How does a small protein grip a surface where acidic side chains surround exposed hydrophobic patches? It has to cover the greasy parts without burying charges that lack a partner. That is the problem posed by a type II toxin-antitoxin system HicB family antitoxin from an Anaerolineae bacterium.

Target sequence: MNNNPQHDLAYYLTLPYTIEVIADEDGGWFVHIPLLEGCMSQGDTWEEVLEMINDAKEGWLWVALKYGHIIPEPSVIEMQALQVE

Starting minibinder, 84 residues: MSEEFKELAKKVKKESSKEITFLQSEIIKKLNLNSIDDIKEYINDVEKILELVKSPEQYKVRKALKGLKEYFKIQLKKLKKKLQ

Modelled complex:
Amino acid sequence: MNNNPQHDLAYYLTLPYTIEVIADEDGGWFVHIPLLEGCMSQGDTWEEVLEMINDAKEGWLWVALKYGHIIPEPSVIEMQALQVE
Amino acid sequence: MSEEFKELAKKVKKESSKEITFLQSEIIKKLNLNSIDDIKEYINDVEKILELVKSPEQYKVRKALKGLKEYFKIQLKKLKKKLQ
Repeated sequence: MNNNPQHDLAYYLTLPYTIEVIADEDGGWFVHIPLLEGCMSQGDTWEEVLEMINDAKEGWLWVALKYGHIIPEPSVIEMQALQVE
Repeated sequence: MSEEFKELAKKVKKESSKEITFLQSEIIKKLNLNSIDDIKEYINDVEKILELVKSPEQYKVRKALKGLKEYFKIQLKKLKKKLQ
């Protein structure tokens, strides 16, 4: 049972990951977090887009922590801003 | 349907959208994204899986799968431009 989390889920959920939203040819929007490979979803309203990407982000991070995958973090400048408490 | 997508098809009836997102991420890592024909097959496979996920309580899983389908459409467009 080797577990190598550098931080907990709450920490990563506070980081300013860029969310990219792209209009879907079939209506609605594709949404993903480019830094978190595979973290993606789709929504038909803006509220749904936010709900779906937040769920996908939480799931991606939870699984990454559970299995000890490396979690990419936003740029150094953005990380310095988050360290100001 | 390729073996990668067969496992996804089995799990979409039971797993939450969060677990499906992880499985989709792992599937993407194993795929050949440098072949137009292969990417078209992946899109077709996702469409087949979407037909298995029509219940209202599965709406989040369906949204994850729609995201995966759109991801492949974007990769296909990028590859076609690269090969021009």

All structures and binding changes here come from computation, with nothing measured at the bench. Each trial mutates the current lead, the best design so far. Mutated positions always belong to the binder, and the residues they touch belong to the target.

## Trial 1: K63D

Lys63, in binder helix 4, hydrogen-bonds to target Gln42 and forms salt bridges with Asp44 and Glu48. Is K63D likely to strengthen binding?

Prediction: No, it probably weakens it greatly. Aspartate loses these bonds and sits near target Glu48, presumably turning attraction into repulsion.

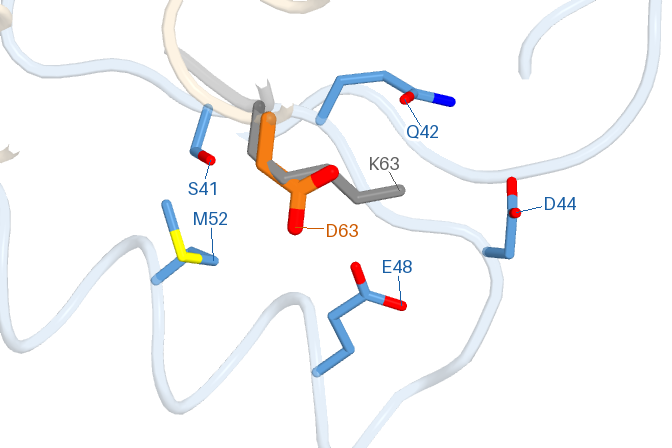
K63D near Gln42, Asp44 and Glu48, with the old side chain gray, the new one orange and target residues blue. Each close-up shows one of several predicted models, with close polar atoms joined by dashes; the discussion ignores those that don't recur across predictions.

## Trial 2: F22M

Phe22, in binder helix 2, rests against target Val63 and His69. Is the F22M variant's predicted binding stronger or weaker?

Prediction: Neither; about equal. Methionine keeps both partners and adds Trp60 and Ala64, so one hydrophobic side chain seems to substitute for another. The current lead stays.

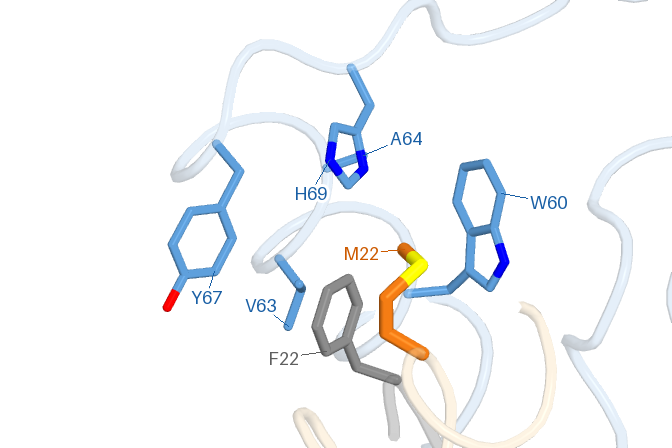
F22M beside target Trp60, Val63, Ala64 and His69.

## Trial 3: K13N, T21V, Y71F

Lys13 lies in a loop without a steady partner, Thr21 grazes the target around Ala56, and Tyr71 covers Phe30 and Met40. How would you describe the impact of K13N, T21V and Y71F?

Prediction: Negligible, most likely, and none is kept. Asn13 stays free and Val21 touches only lightly. Phe71 preserves the ring's contacts, suggesting that the hydroxyl matters little.

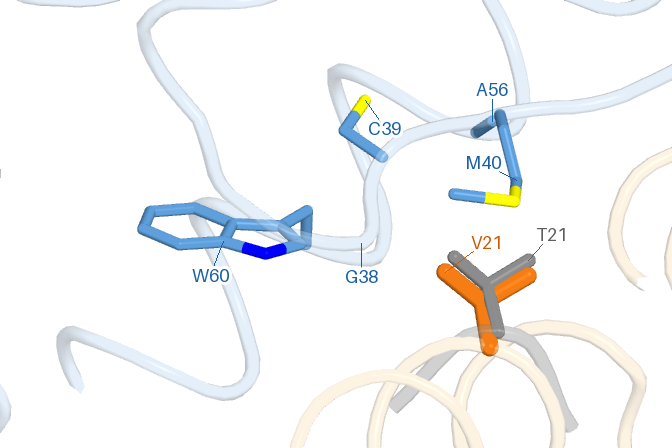
T21V near target Gly38, Ala56 and Trp60.

## Trial 4: K18D, G67A, L68Y

Lys18 pairs with target Glu58, while Gly67 and Leu68 brush Met40. Would you expect K18D, G67A and L68Y to help the binder engage?

Prediction: No, they should hinder it. Ala67 meets target Met40 and Ser41, and Tyr68 makes little contact. Asp18 loses the salt bridge, a plausible cause, though crowding at position 67 could contribute.

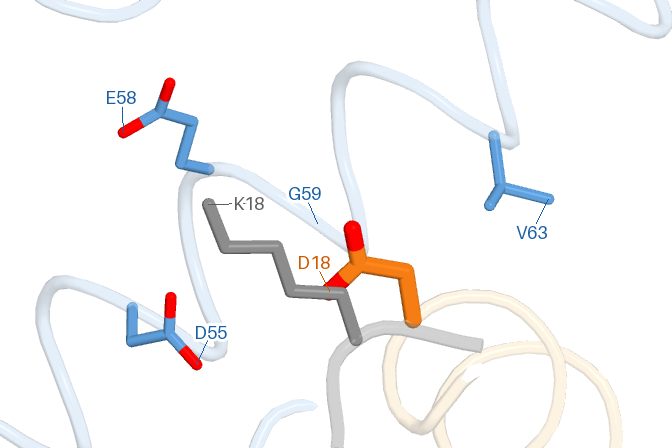
K18D near target Asp55, Glu58 and Gly59.

## Trial 5: K63L, E70M, Y71V

Lys63 bridges target Asp44 and Glu48, Glu70 lies against Asp24 and Phe30, and Tyr71 covers Phe30 and Met40. Claim: K63L, E70M and Y71V improve predicted binding. Agree or disagree?

Prediction: Disagree; modelled binding is far worse. Met70 and Val71 keep their neighbours, and Leu63 still touches target Gln42 and Met52. As in trial 1, lysine's polar bonds vanish, making them the leading suspect.

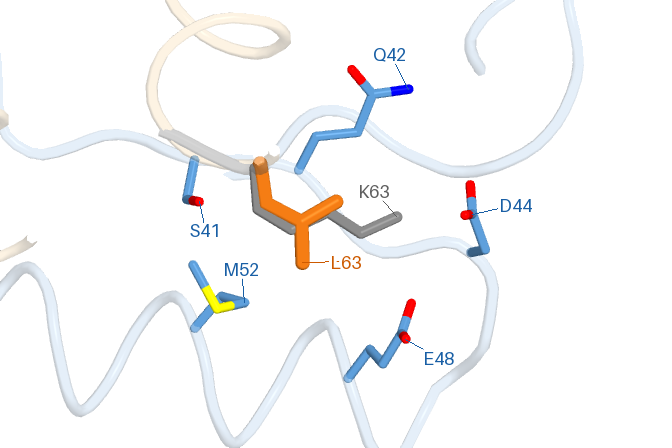
K63L among target Gln42, Asp44, Glu48 and Met52.

## Trial 6: K29N, K66Y, E70Q

Lys29 skims target Glu37, Lys66 leans on Gln42, and Glu70 faces the like charge of Asp24. Are K29N, K66Y and E70Q likely to strengthen binding?

Prediction: No, probably neutral. Asn29 and Tyr66 keep the old contacts, while Gln70 hydrogen-bonds to target Asp24. The contacts do not explain why this friendlier pairing brings no gain. The starting design remains the current lead.

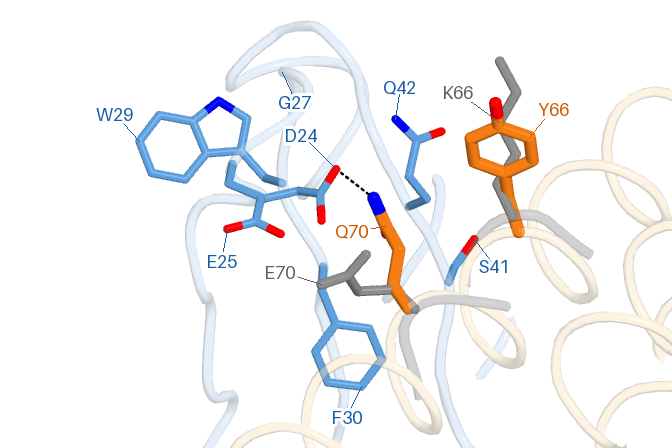
E70Q and K66Y with target Asp24, Phe30 and Gln42.

## Trial 7: K73R

Lys73, in helix 4, forms a salt bridge with Asp26 in an acidic target loop. Pick the word for predicted binding after K73R: stronger or weaker?

Prediction: Stronger. Arg73 bridges both Glu25 and Asp26, probably because its broad guanidinium group can serve two carboxylates. Binder Lys69 also gains a salt bridge to target Asp26. This variant becomes the current lead.

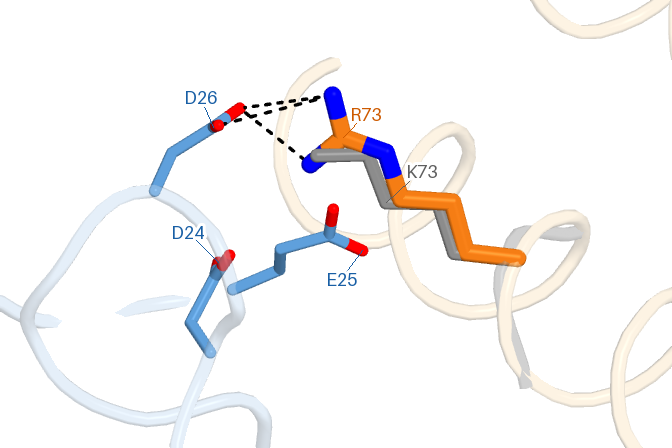
K73R beside target Asp24, Glu25 and Asp26.

## Trial 8: I28M, A64R, E70R

Ile28 lightly touches target Gly38 and Met40, Ala64 grazes Ser41, and Glu70 sits near Asp24 and Glu25. What impact would I28M, A64R and E70R have?

Prediction: Negligible, most likely, so the current lead stands. Met28 adds little, while Arg64 pairs with target Asp55 and Arg70 with Asp24. Binder Ser17 and Lys69 lose their bonds to target Asp55 and Asp26, so gains and losses may cancel.

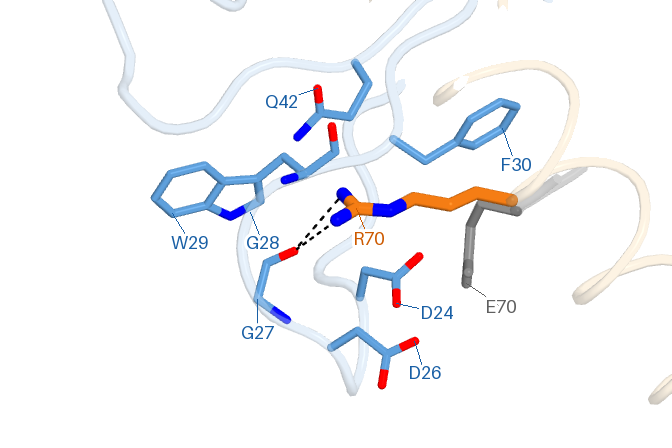
E70R near target Asp24, Gly27, Phe30 and Gln42.

## Trial 9: K18Y, T21V, Y59K

In the current lead, Lys18 pairs with target Asp55, Thr21 touches Ala56, and Tyr59 contacts Glu51 and Met52. Would you expect K18Y, T21V and Y59K to help engagement?

Prediction: Yes, they should help, and all are carried forward. Tyr18 hydrogen-bonds to target Glu58 and lies against Trp62, Val21 reaches Trp60, and Lys59 forms a salt bridge with Glu48. Added packing and charge pairing may both contribute, but neither is isolated.

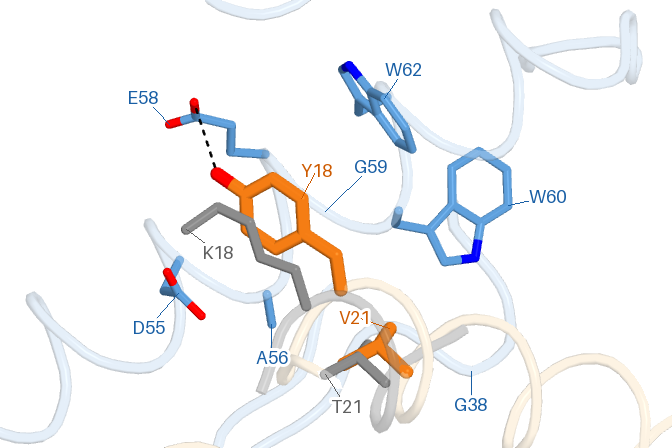
K18Y and T21V with target Glu58, Trp60 and Trp62.

## Trial 10: E41Q

Glu41, in binder helix 3, has no lasting target contact. Claim: E41Q makes a better predicted binder. Agree or disagree?

Prediction: Disagree; it is about equal and is not kept. Gln41 finds no partner either, so this charge is probably too remote to matter.

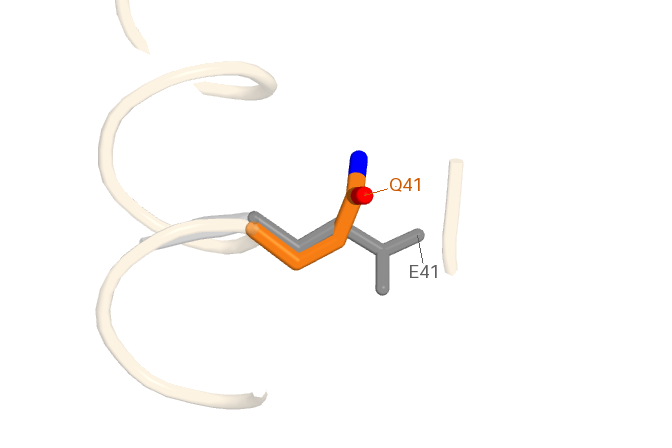
E41Q, with no target residue close enough to draw.

## Trial 11: K60E, K66P, L68P

Along helix 4, Lys60 pairs with target Asp55, Lys66 touches Gln42, and Leu68 meets Met40. Are K60E, K66P and L68P likely to strengthen binding?

Prediction: No, they probably weaken it severely. The binder can no longer be placed reliably, so there are no contacts to interpret. The prolines may break the helix, and Glu60 may repel target Asp55.

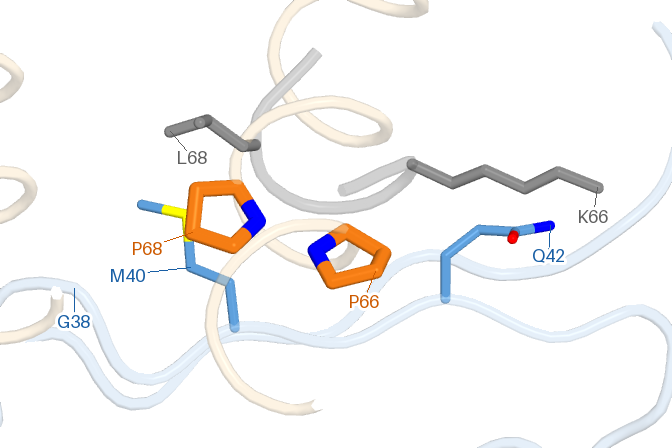
L68P and K66P with target Gly38, Met40 and Gln42.

## Trial 12: K60L, R73G, K77I

Lys60 forms a salt bridge with target Asp55, Arg73 holds Glu25 and Asp26, and Lys77 just reaches Glu25. With K60L, R73G and K77I, is predicted binding stronger or weaker?

Prediction: Weaker. Leu60 rests on target Asp55 and Ala56, while Gly73 and Ile77 make no steady contact. Losing salt bridges at two acidic patches is the likely cost.

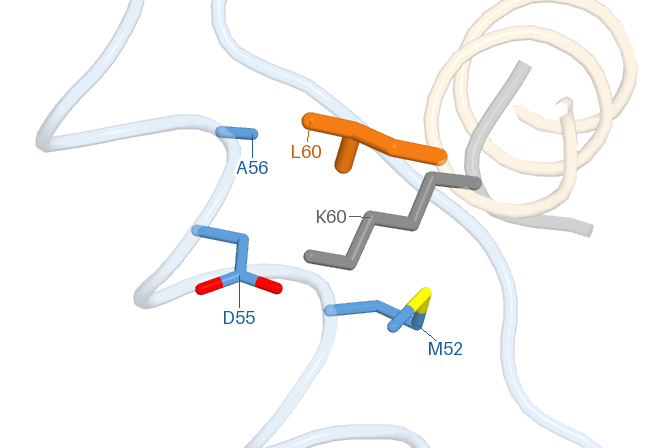
K60L beside target Met52, Asp55 and Ala56.

## Trial 13: S17M, F22H, Y71G

Ser17 hydrogen-bonds to target Asp55, Phe22 touches Val63 and His69, and Tyr71 spans Phe30 and Met40. How would you describe the impact of S17M, F22H and Y71G?

Prediction: Negative, most likely. Met17 trades the hydrogen bond for packing, His22 meets target Val63 and Tyr67, and Gly71 scarcely reaches Phe30. Uncovering that hydrophobic patch may hurt, as may glycine's tendency to loosen a helix, but the causes cannot be separated.

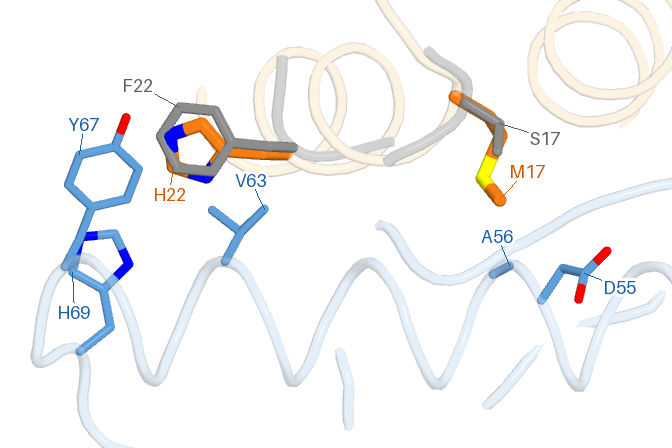
F22H and S17M with target Asp55, Val63 and Tyr67.

## Trial 14: F22M, Q24M, E70A

Phe22 contacts target Val63 and His69, Gln24 brushes Met40, and Glu70 lies on Phe30 near Asp24 and Glu25. Would you expect F22M, Q24M and E70A to help engagement?

Prediction: Yes, they should help, and this becomes the current lead. Met22 keeps target Val63, Met24 settles against Met40, and Ala70 touches Phe30 without charge repulsion. Binder Ile74 also gains contact with target Ile22. F22M alone is neutral in trial 2, which points to the other mutations or to the combination.

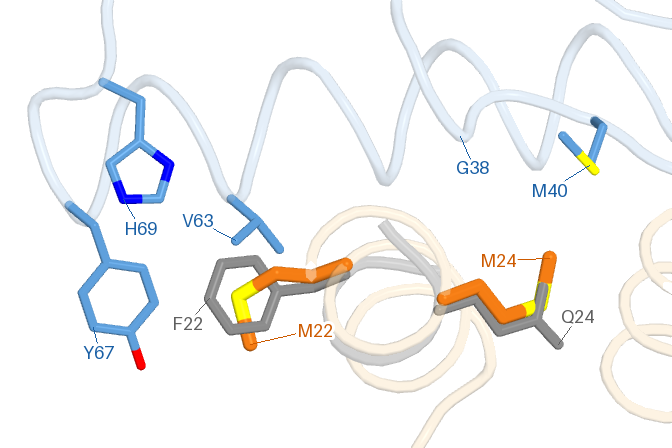
F22M and Q24M with target Met40, Val63 and His69.

## Trial 15: Y18Q, K29I, K77I

Tyr18 engages target Glu58 and Trp62, Lys29 skims Glu37, and Lys77 now pairs with Glu25. Claim: Y18Q, K29I and K77I improve predicted binding. Agree or disagree?

Prediction: Disagree; it is expected to bind worse. Gln18 shifts its hydrogen bonding to target Asp55, and neither isoleucine finds a partner. Removing two positive charges near acidic loops may matter, alongside the lost ring.

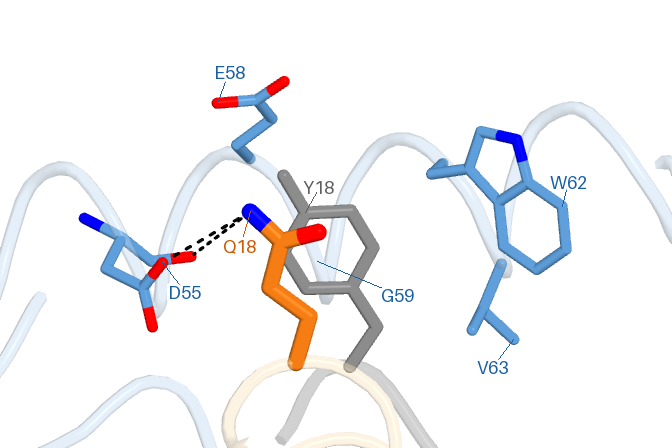
Y18Q near target Asp55, Glu58 and Trp62.

## Trial 16: G67M

Gly67, in helix 4, lightly touches target Phe30, Met40, Ser41 and Gln42. Is G67M likely to strengthen binding?

Prediction: No, it probably weakens it drastically. No dependable bound arrangement emerges. Glycine likely lets the helix lie close to the target's strands, leaving no room for a long side chain.

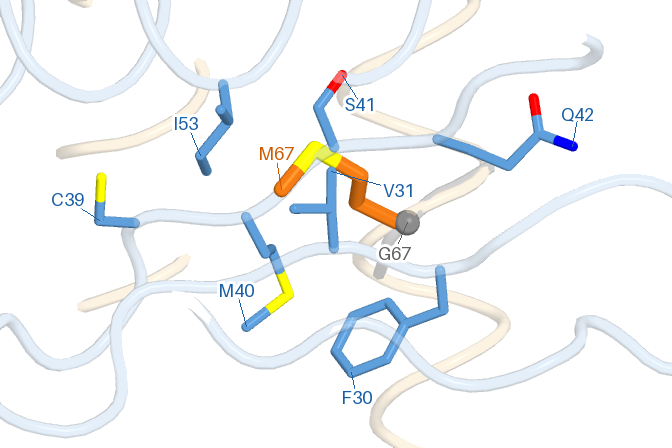
G67M laid onto the earlier design's pose, among target Phe30, Met40, Ser41 and Gln42.

## Trial 17: Y18E, A70D, I74L

Tyr18 lies along target Glu58, Gly59 and Trp62, Ala70 touches Phe30, and Ile74 covers Ile22 and Phe30. After Y18E, A70D and I74L, is predicted binding stronger or weaker?

Prediction: Much weaker. Glu18 retains only target Gly59, Asp70 sits close to Asp24, and Leu74 merely grazes Ile22. New acids on an acidic surface probably compound the loss of packing.

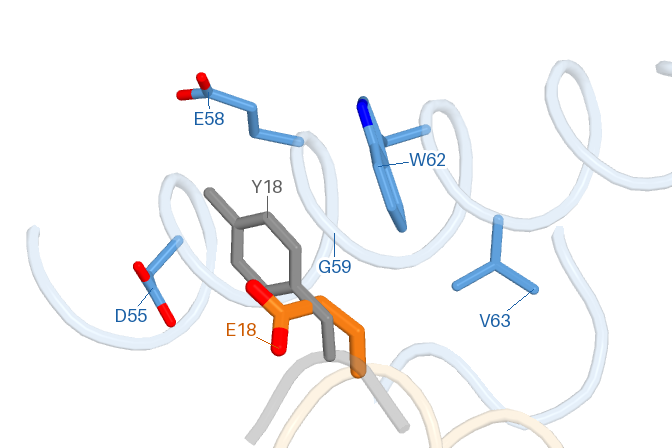
Y18E near target Glu58, Gly59 and Trp62.

## Trial 18: Y18A, M22R, K59H

Tyr18 contacts target Glu58, Gly59 and Trp62, Met22 rests on Val63, and Lys59 pairs with Glu48. What impact would Y18A, M22R and K59H have?

Prediction: Negligible, most likely, and the current lead stays. Ala18 keeps only target Gly59, Arg22 lies against Val63 and Tyr67, and His59 hydrogen-bonds to Glu48 and touches Met52. Either the binder's tyrosine is dispensable or the new contacts compensate.

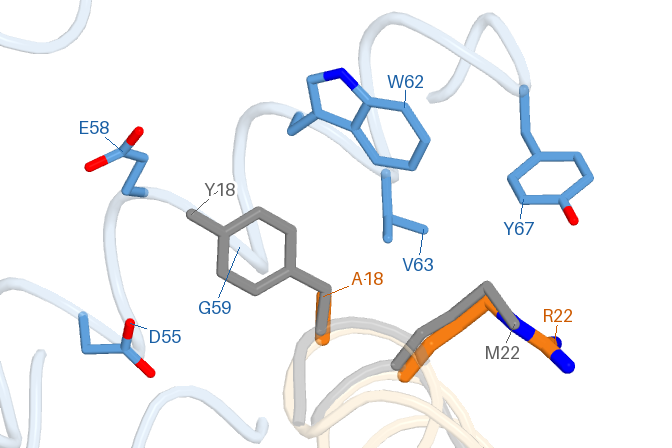
Y18A and M22R with target Gly59, Trp62, Val63 and Tyr67.

## What this target wants

The best design comes from trial 14 and carries K73R, K18Y, T21V, Y59K, F22M, Q24M and E70A. Its predicted binding is far better than the starting design's, and its interface is modelled with confidence.

Final sequence: MSEEFKELAKKVKKESSYEIVMLMSEIIKKLNLNSIDDIKEYINDVEKILELVKSPEQKKVRKALKGLKAYFRIQLKKLKKKLQ

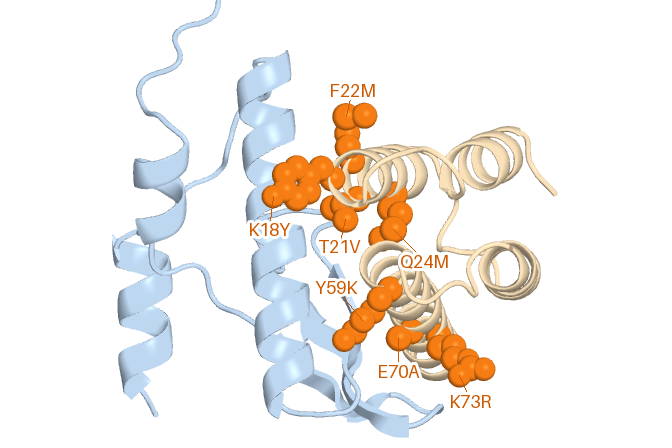
The final complex, with the target pale blue, the binder pale orange and side chains that differ from the start as orange spheres.

The predictions favor positive side chains along binder helix 4. The clearest cases are Lys63, facing target Asp44 and Glu48, and Arg73, at the Glu25 and Asp26 loop. Binder Lys59, Lys60, Lys69 and Lys77 add further salt bridges. Among these charges, the favored design keeps a tiny Gly67, an uncharged Ala70, and an aromatic ring at 71 that joins Ile74 in covering target Ile22, Phe30 and Met40.

On binder helix 2, the predictions favor hydrophobic Val21, Met22 and Met24 against target Trp60, Val63 and Met40, although these gains come only in combinations. Tyr18 fits well, but positions 18 and 22 allow some variety.

The predictions argue against acids at binder position 63 and, less directly, at 18, 60 and 70. They also disfavor bulk at 67, prolines within helix 4, and stripping away the ring at 71 or the positive charges that meet the target's acids.